Designing a nanobody against a NIL domain

A tryptophan on a beta strand is the largest side chain at this site, where strands and a helix meet on a NIL domain-containing protein from Leptolyngbyaceae.

The target sequence: MTFQVASMKHSIRIQIPQALHQEPIIYQLITDYHLVVNIKAAILDQKASGGGWFDLTLDGDSSQIRTALEYLSRVGVEIWNGSLSSQL

The starting nanobody: QVQLAETGGGLVQPGGARTLSCAASESDFLILRMGWYRQAPGKPRELVAEINTGGYTKYGDSLKGRFTISRDNAANTVNLQMNNLAPEDTALYYCNAYIYDGIELENYWGQGTQVTVSS

In silico complex, binder last:
């Protein structure tokens, strides 16, 4: 069921590749997509090719979450379900 | 709900080439990425290639250079060009789509298409 106008929370895990490390990804989620973003955890990969991992909660309008996810995918950010069940 | 239709499998000679194609049914779901996984008997399913909406690709560690993924966003179709095939490439190849349905992120899978490389 799609919640077109409802406020929703989504837990996601993202990997921001090193090529985007100077891009303000989190800032853009807040400002351009009007989401409340909570950073639950962050792991920096010291290897150049691994980038950083972030566990986020995105809270906002369901349509804005959709466009934010499309943005993340389009720019090369890897997106995973942040639920513990999806990790198994 | 998204349905994925694979084509292009079959028997191929070692050193040969083959193109797999996958078409996603029309839907209102956001398809974040599409790709191919494969599974040989007794082995876990492994990533072959995936491509996102922006054209960013990711390949399995040993497959880059022989395999090429491409995506036609207008047709919701992803293609896997496989070159210089060897017996270790024998597997059931699954199309995958990672989608946002408005509630959660989910993987959708095709039924698989067999590729068999015989000597």
């Amino acid at each position: 069921m799609t919640f077109q106008v409802a406020s929703m929370k989504h837990s996601i895990r993202i990997q921001i590749p090193q090529a985007l490390h100077q891009e303000p990804i989190i800032y853009q989620l807040i400002t351009d997509y009007h989401l409340v973003v909570n950073i639950k955890a962050a792991i920096l990969d010291q290897k150049a090719s691994g980038g950083g991992w972030f566990d986020l909660t995105l809270d906002g309008d369901s349509s804005q979450i959709r466009t934010a996810l499309e943005y993340l995918s389009r720019v090369g950010v890897e997106i995973w379900n942040g639920s513990l069940s999806s990790q198994l | 709900q998204v349905q994925l239709a694979e084509t292009g499998g079959g028997l191929v000679q070692p050193g040969g080439a083959r193109t797999l194609s996958c078409a996603a049914s029309e839907s209102d779901f956001l398809i974040l990425r599409m790709g191919w996984y494969r599974q040989a008997p007794g082995k876990p399913r492994e990533l072959v290639a995936e491509i996102n909406t922006g054209g960013y690709t990711k390949y399995g560690d040993s497959l880059k250079g022989r395999f090429t993924i491409s995506r036609d966003n207008a047709a919701n179709t992803v293609n896997l060009q496989m070159n210089n095939l060897a017996p270790e490439d024998t597997a059931l190849y699954y199309c995958n789509a990672y989608i946002y349905d408005g509630i959660e992120l989910e993987n959708y899978w095709g039924q698989g298409t067999q590729v068999t490389v015989s000597s």

All structures and binding effects here are predictions, not measurements, and may be mistaken. Numbering is sequential along each chain, not by an antibody scheme. Substitutions are always in the nanobody, whose binding loops are CDR1, CDR2 and CDR3. Each variant is made from, and compared with, the parent sequence, meaning the best design so far.

What does Y98F do in CDR3? It is predicted to strengthen binding, and the variant becomes the parent sequence. Tyrosine lies against target W80 and hydrogen-bonds to the backbone of target N81. Phenylalanine gives up that bond but rests on target I79, W80 and N81, suggesting that this strand rewards a well-seated ring more than a hydroxyl.

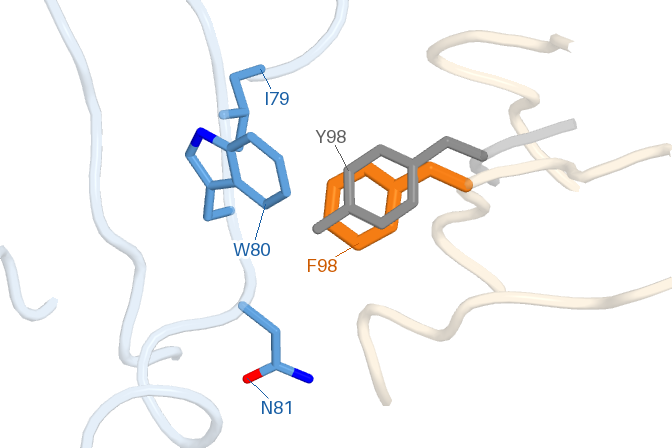
Y98F beside target I79, W80 and N81, with the old side chain gray, the new one orange and target residues blue. Here and below, any dashes link polar atoms that lie close in one sampled model; the description keeps to bonds found in a majority of the models.

How does L30F+G54V, in CDR1 and CDR2, compare? It ranks far lower. F30 adds target L69 to leucine's contacts with target R66 and E70, and V54 leans on target R74. However, nanobody L32 and T53 lose their hydrogen bonds to target S73, so the added bulk may unseat the loops.

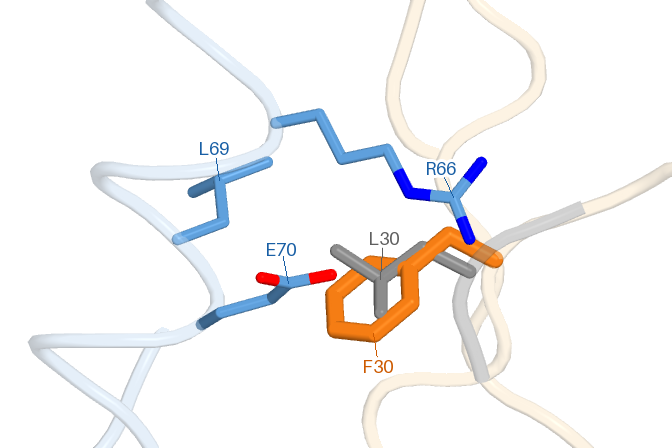
L30F beside target R66, L69 and E70.

What follows from D28Q+L32E in CDR1? The pair is predicted to be neutral and is not kept. Position 28 still bonds to target R66 through its own backbone. E32 leaves target L69, keeps target I79 and hydrogen-bonds to target S73, perhaps offsetting the bonds nanobody T53 loses to that serine.

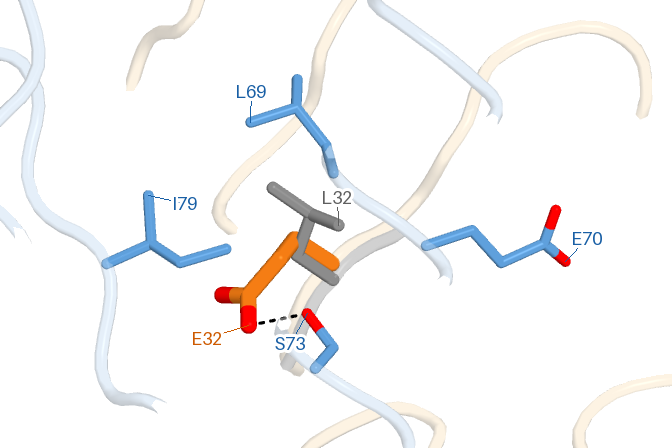
L32E beside target L69, E70, S73 and I79.

What happens with Y56P in CDR2? Predicted affinity is much lower. Tyrosine covers target V75 and G76 at the helix end and bonds to the V75 backbone. Proline reaches only G76, and its rigidity may also constrain the loop.

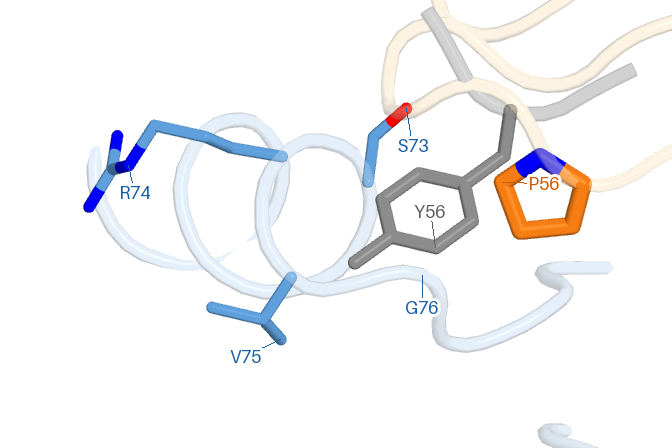
Y56P beside target S73 through G76.

Where does G102R in CDR3 rank? It ranks worse. Arginine, like glycine, only grazes target M8 and S62, while nanobody I103 loses its backbone hydrogen bond to target H10. Glycine may allow a turn that arginine adopts less easily.

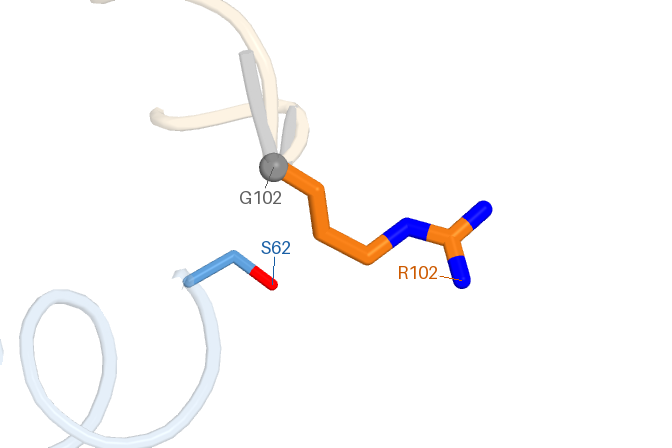
G102R near target S62.

What is the effect of R33M+T53W, in CDR1 and CDR2? It is predicted to weaken binding. R33 bonds to the backbone of target I79, and T53 to target S73. Instead, M33 presses against target W80 and W53 against target E70 and S73. The nanobody shifts and loses further hydrogen bonds, which the new packing apparently cannot repay.

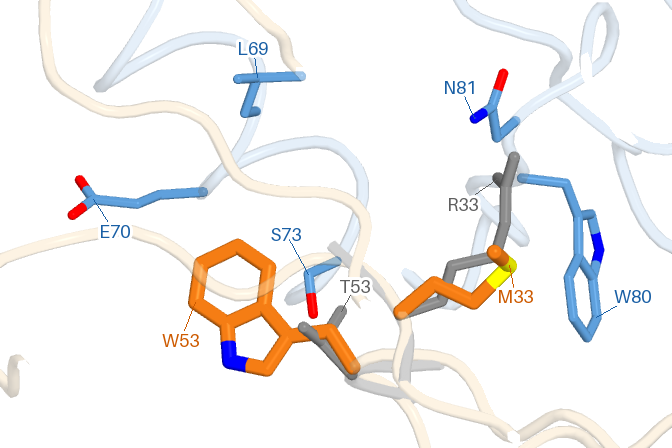
R33M+T53W near target E70, S73 and W80, with the old binder overlaid on the new pose.

How does L30Q in CDR1 fare? It is predicted to be deleterious. Leucine spans target R66 and E70, whereas glutamine stays on R66, bonds to its backbone and leaves E70. These charged residues have nonpolar stems, which probably suit leucine better.

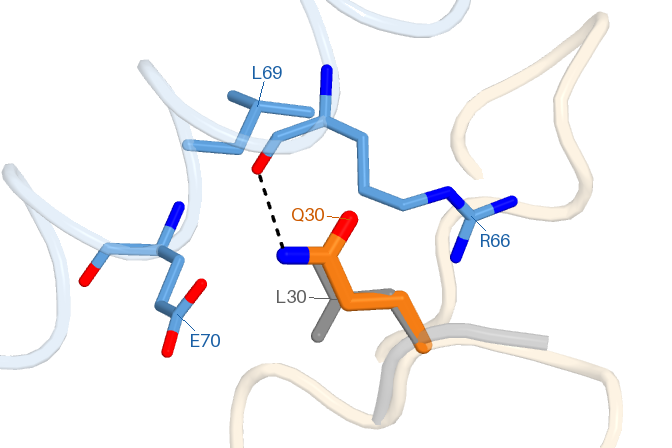
L30Q beside target R66, L69 and E70.

What about F98V+Y100F in CDR3? This variant ranks lower. Valine loses phenylalanine's hold on target I79, W80 and N81. F100 preserves tyrosine's packing against target H10, I65, R66 and L69, but lacks the hydroxyl that bonds to H10. Either loss could be responsible.

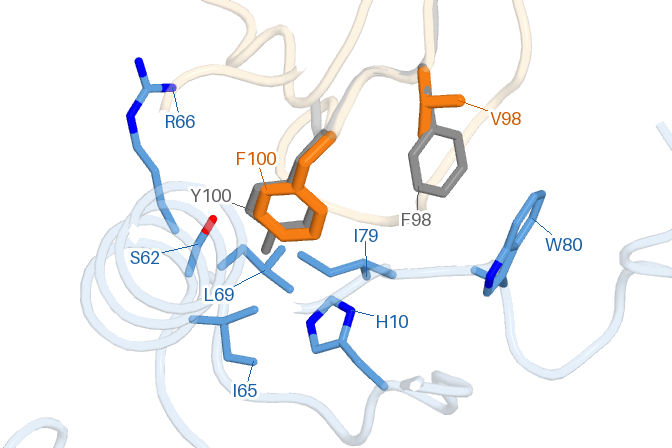
F98V+Y100F among target H10, I65, R66, L69, I79 and W80.

How does Y56N+F98V, in CDR2 and CDR3, affect binding? It is predicted to weaken binding greatly. Asparagine keeps target G76 but exchanges tyrosine's contacts with target V75 for a bond to the backbone of target R74. V98 again finds no stable partner. Removing both rings plausibly costs more than the new bond returns.

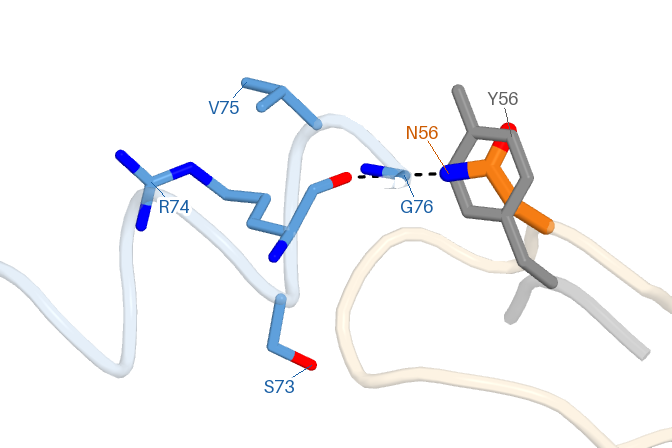
Y56N beside target S73 through G76.

What does Y56R do in CDR2? It ranks far worse. Arginine abandons tyrosine's grip on target V75 and G76, merely brushing target Q15, P17, G76 and E78, and forms no salt bridge. Together with the proline and asparagine variants, this suggests that the helix end prefers a broad aromatic face.

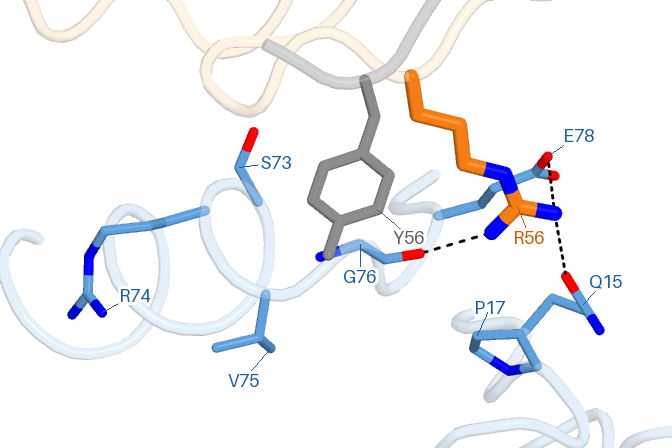
Y56R near target Q15, P17, V75, G76 and E78.

What comes of I103W+L105V in CDR3? The pair is predicted to be strongly deleterious. W103 has the same contacts as isoleucine, with target M8 and H10. The shorter V105 keeps target N81 but loses target I12, and nanobody F98 slips off N81. These modest changes do not explain so large a drop.

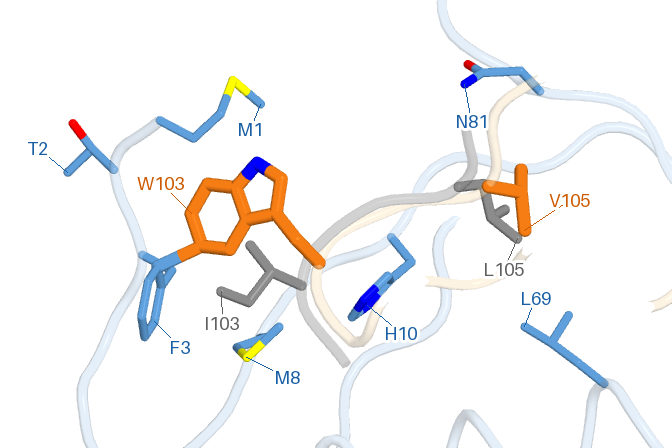
I103W+L105V near target M8, H10 and N81.

Where does Y100M+E104L, also in CDR3, stand? Its predicted affinity is far lower. Methionine retains target R66 and L69 but loses target H10 and I65, while position 104 gives up only a glancing contact with H10. Losing a ring that bridges strand and helix is a plausible cause, though neither substitution is tested alone.

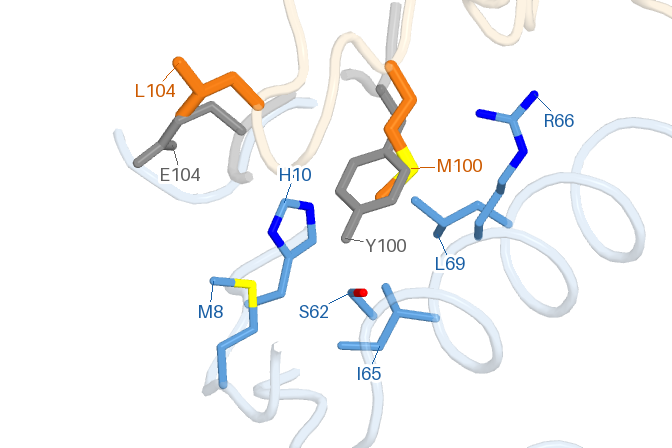
Y100M+E104L among target H10, I65, R66 and L69.

How does L105E in CDR3 compare? It ranks about the same, so the parent sequence stays. Leucine's contacts with target I12 and N81 give way to a hydrogen bond with target H10, which nanobody Y100 stops making. Nanobody L32 and N52 gain packing on target S73, which may compensate.

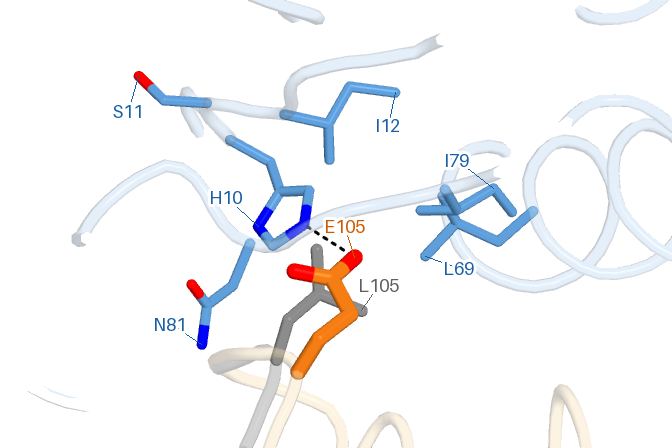
L105E beside target H10, I12 and N81.

What is the effect of Y100W+N107D in CDR3? It is predicted to be beneficial, and both substitutions enter the parent sequence. Tryptophan loses tyrosine's hydrogen bond to target H10, but still covers target H10, I65, R66 and L69 and extends to target M8. Position 107 has no lasting target contact before or after. The wider ring is a likely explanation, although D107 could contribute indirectly.

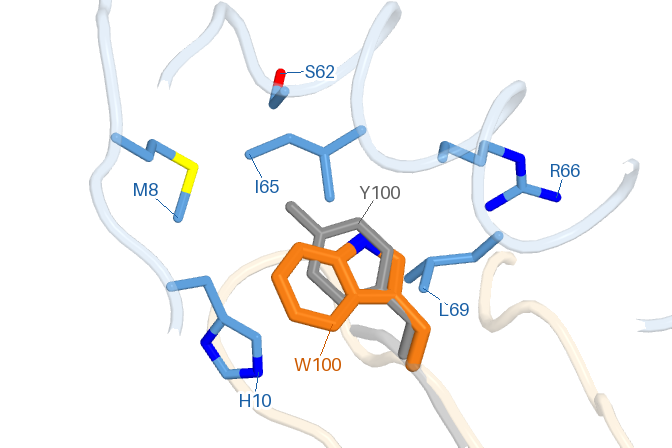
Y100W among target M8, H10, I65, R66 and L69.

What happens with L30E+L32N in CDR1? The variant ranks much lower. The leucines cover target R66, E70, L69 and I79, and polar replacements would be costlier to bury. That is only an inference, since this variant cannot be reliably placed on the target.

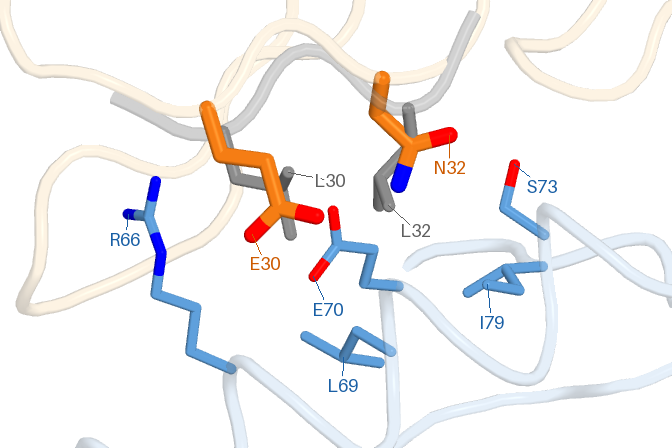
L30E+L32N overlaid on the earlier pose, near target R66, L69, E70 and I79.

How does L32F+L105I, in CDR1 and CDR3, fare? It is predicted to weaken binding sharply. In the parent sequence, L32 fits against target L69 and I79, and L105 against target N81. The variant's position is too uncertain to assign contacts. Both replacements remain hydrophobic, so size or branching may be the problem.

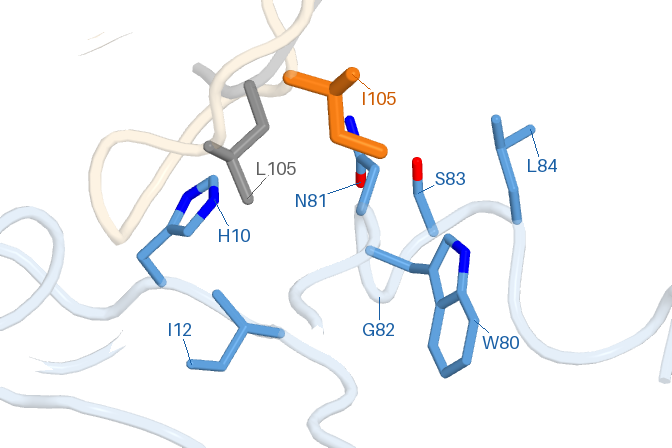
L105I overlaid on the earlier pose, near target H10, I12, W80 and N81.

What follows from N52G in CDR2? Predicted affinity is lower. Asparagine bonds to the backbone of target S73, and glycine has no side chain to do so. Nanobody Y56 also loses its bond to target V75, suggesting that N52 helps position the loop.

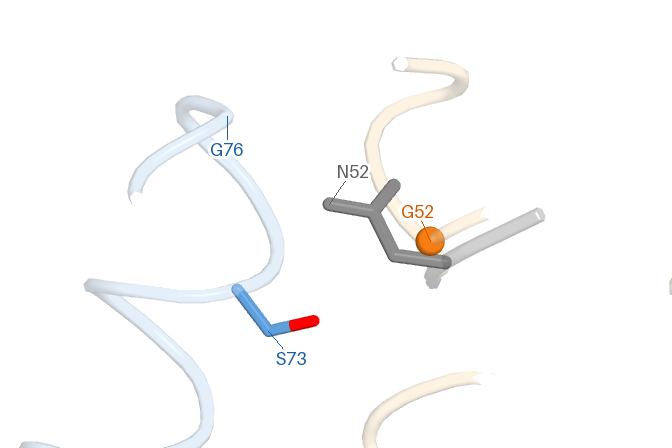
N52G beside target S73 and G76.

Where does F98W in CDR3 rank? It ranks worse. Tryptophan keeps target W80, adds target N81 and trades packing on target I79 for a bond to its backbone. Nanobody L32 also loses I79, so the larger ring may disturb nonpolar packing there.

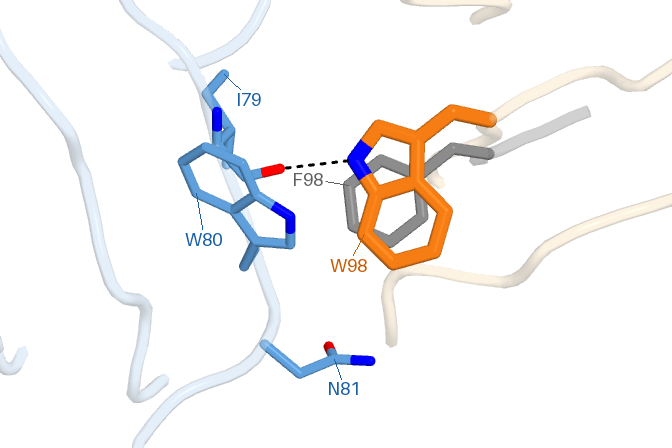
F98W beside target I79, W80 and N81.

The best design carries Y98F+Y100W+N107D. It ranks far higher than the start, and its interface is predicted with moderate confidence.

Its sequence: QVQLAETGGGLVQPGGARTLSCAASESDFLILRMGWYRQAPGKPRELVAEINTGGYTKYGDSLKGRFTISRDNAANTVNLQMNNLAPEDTALYYCNAFIWDGIELEDYWGQGTQVTVSS

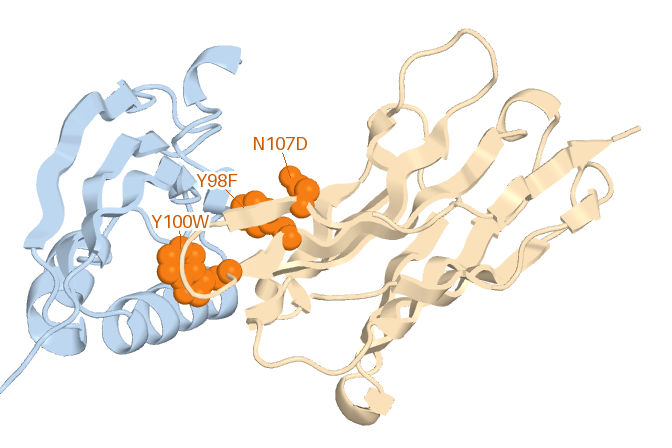
The final complex, with the target pale blue, the nanobody pale orange and the Y98F+Y100W+N107D side chains as orange spheres.

The predictions favor aromatic side chains matched to their surfaces: phenylalanine at nanobody position 98 against target I79 and W80, tryptophan at 100 (tested only with D107) between strand and helix, and tyrosine at 56 over target V75 and G76. Nanobody leucines 30 and 32 suit the helix face. Around this packing, nanobody R33 and N52 bond to the target backbone, T53 bonds to target S73, and K58 forms a salt bridge with target E78, although no variant tests that bridge.

Glutamate appears tolerated at nanobody position 105, and at 32 alongside Q28, without predicted gain. The predictions disfavor variants that remove the aromatic rings, enlarge F98, make L30 polar, strip the N52 side chain, put arginine at 102 or add bulk to the loops around target S73.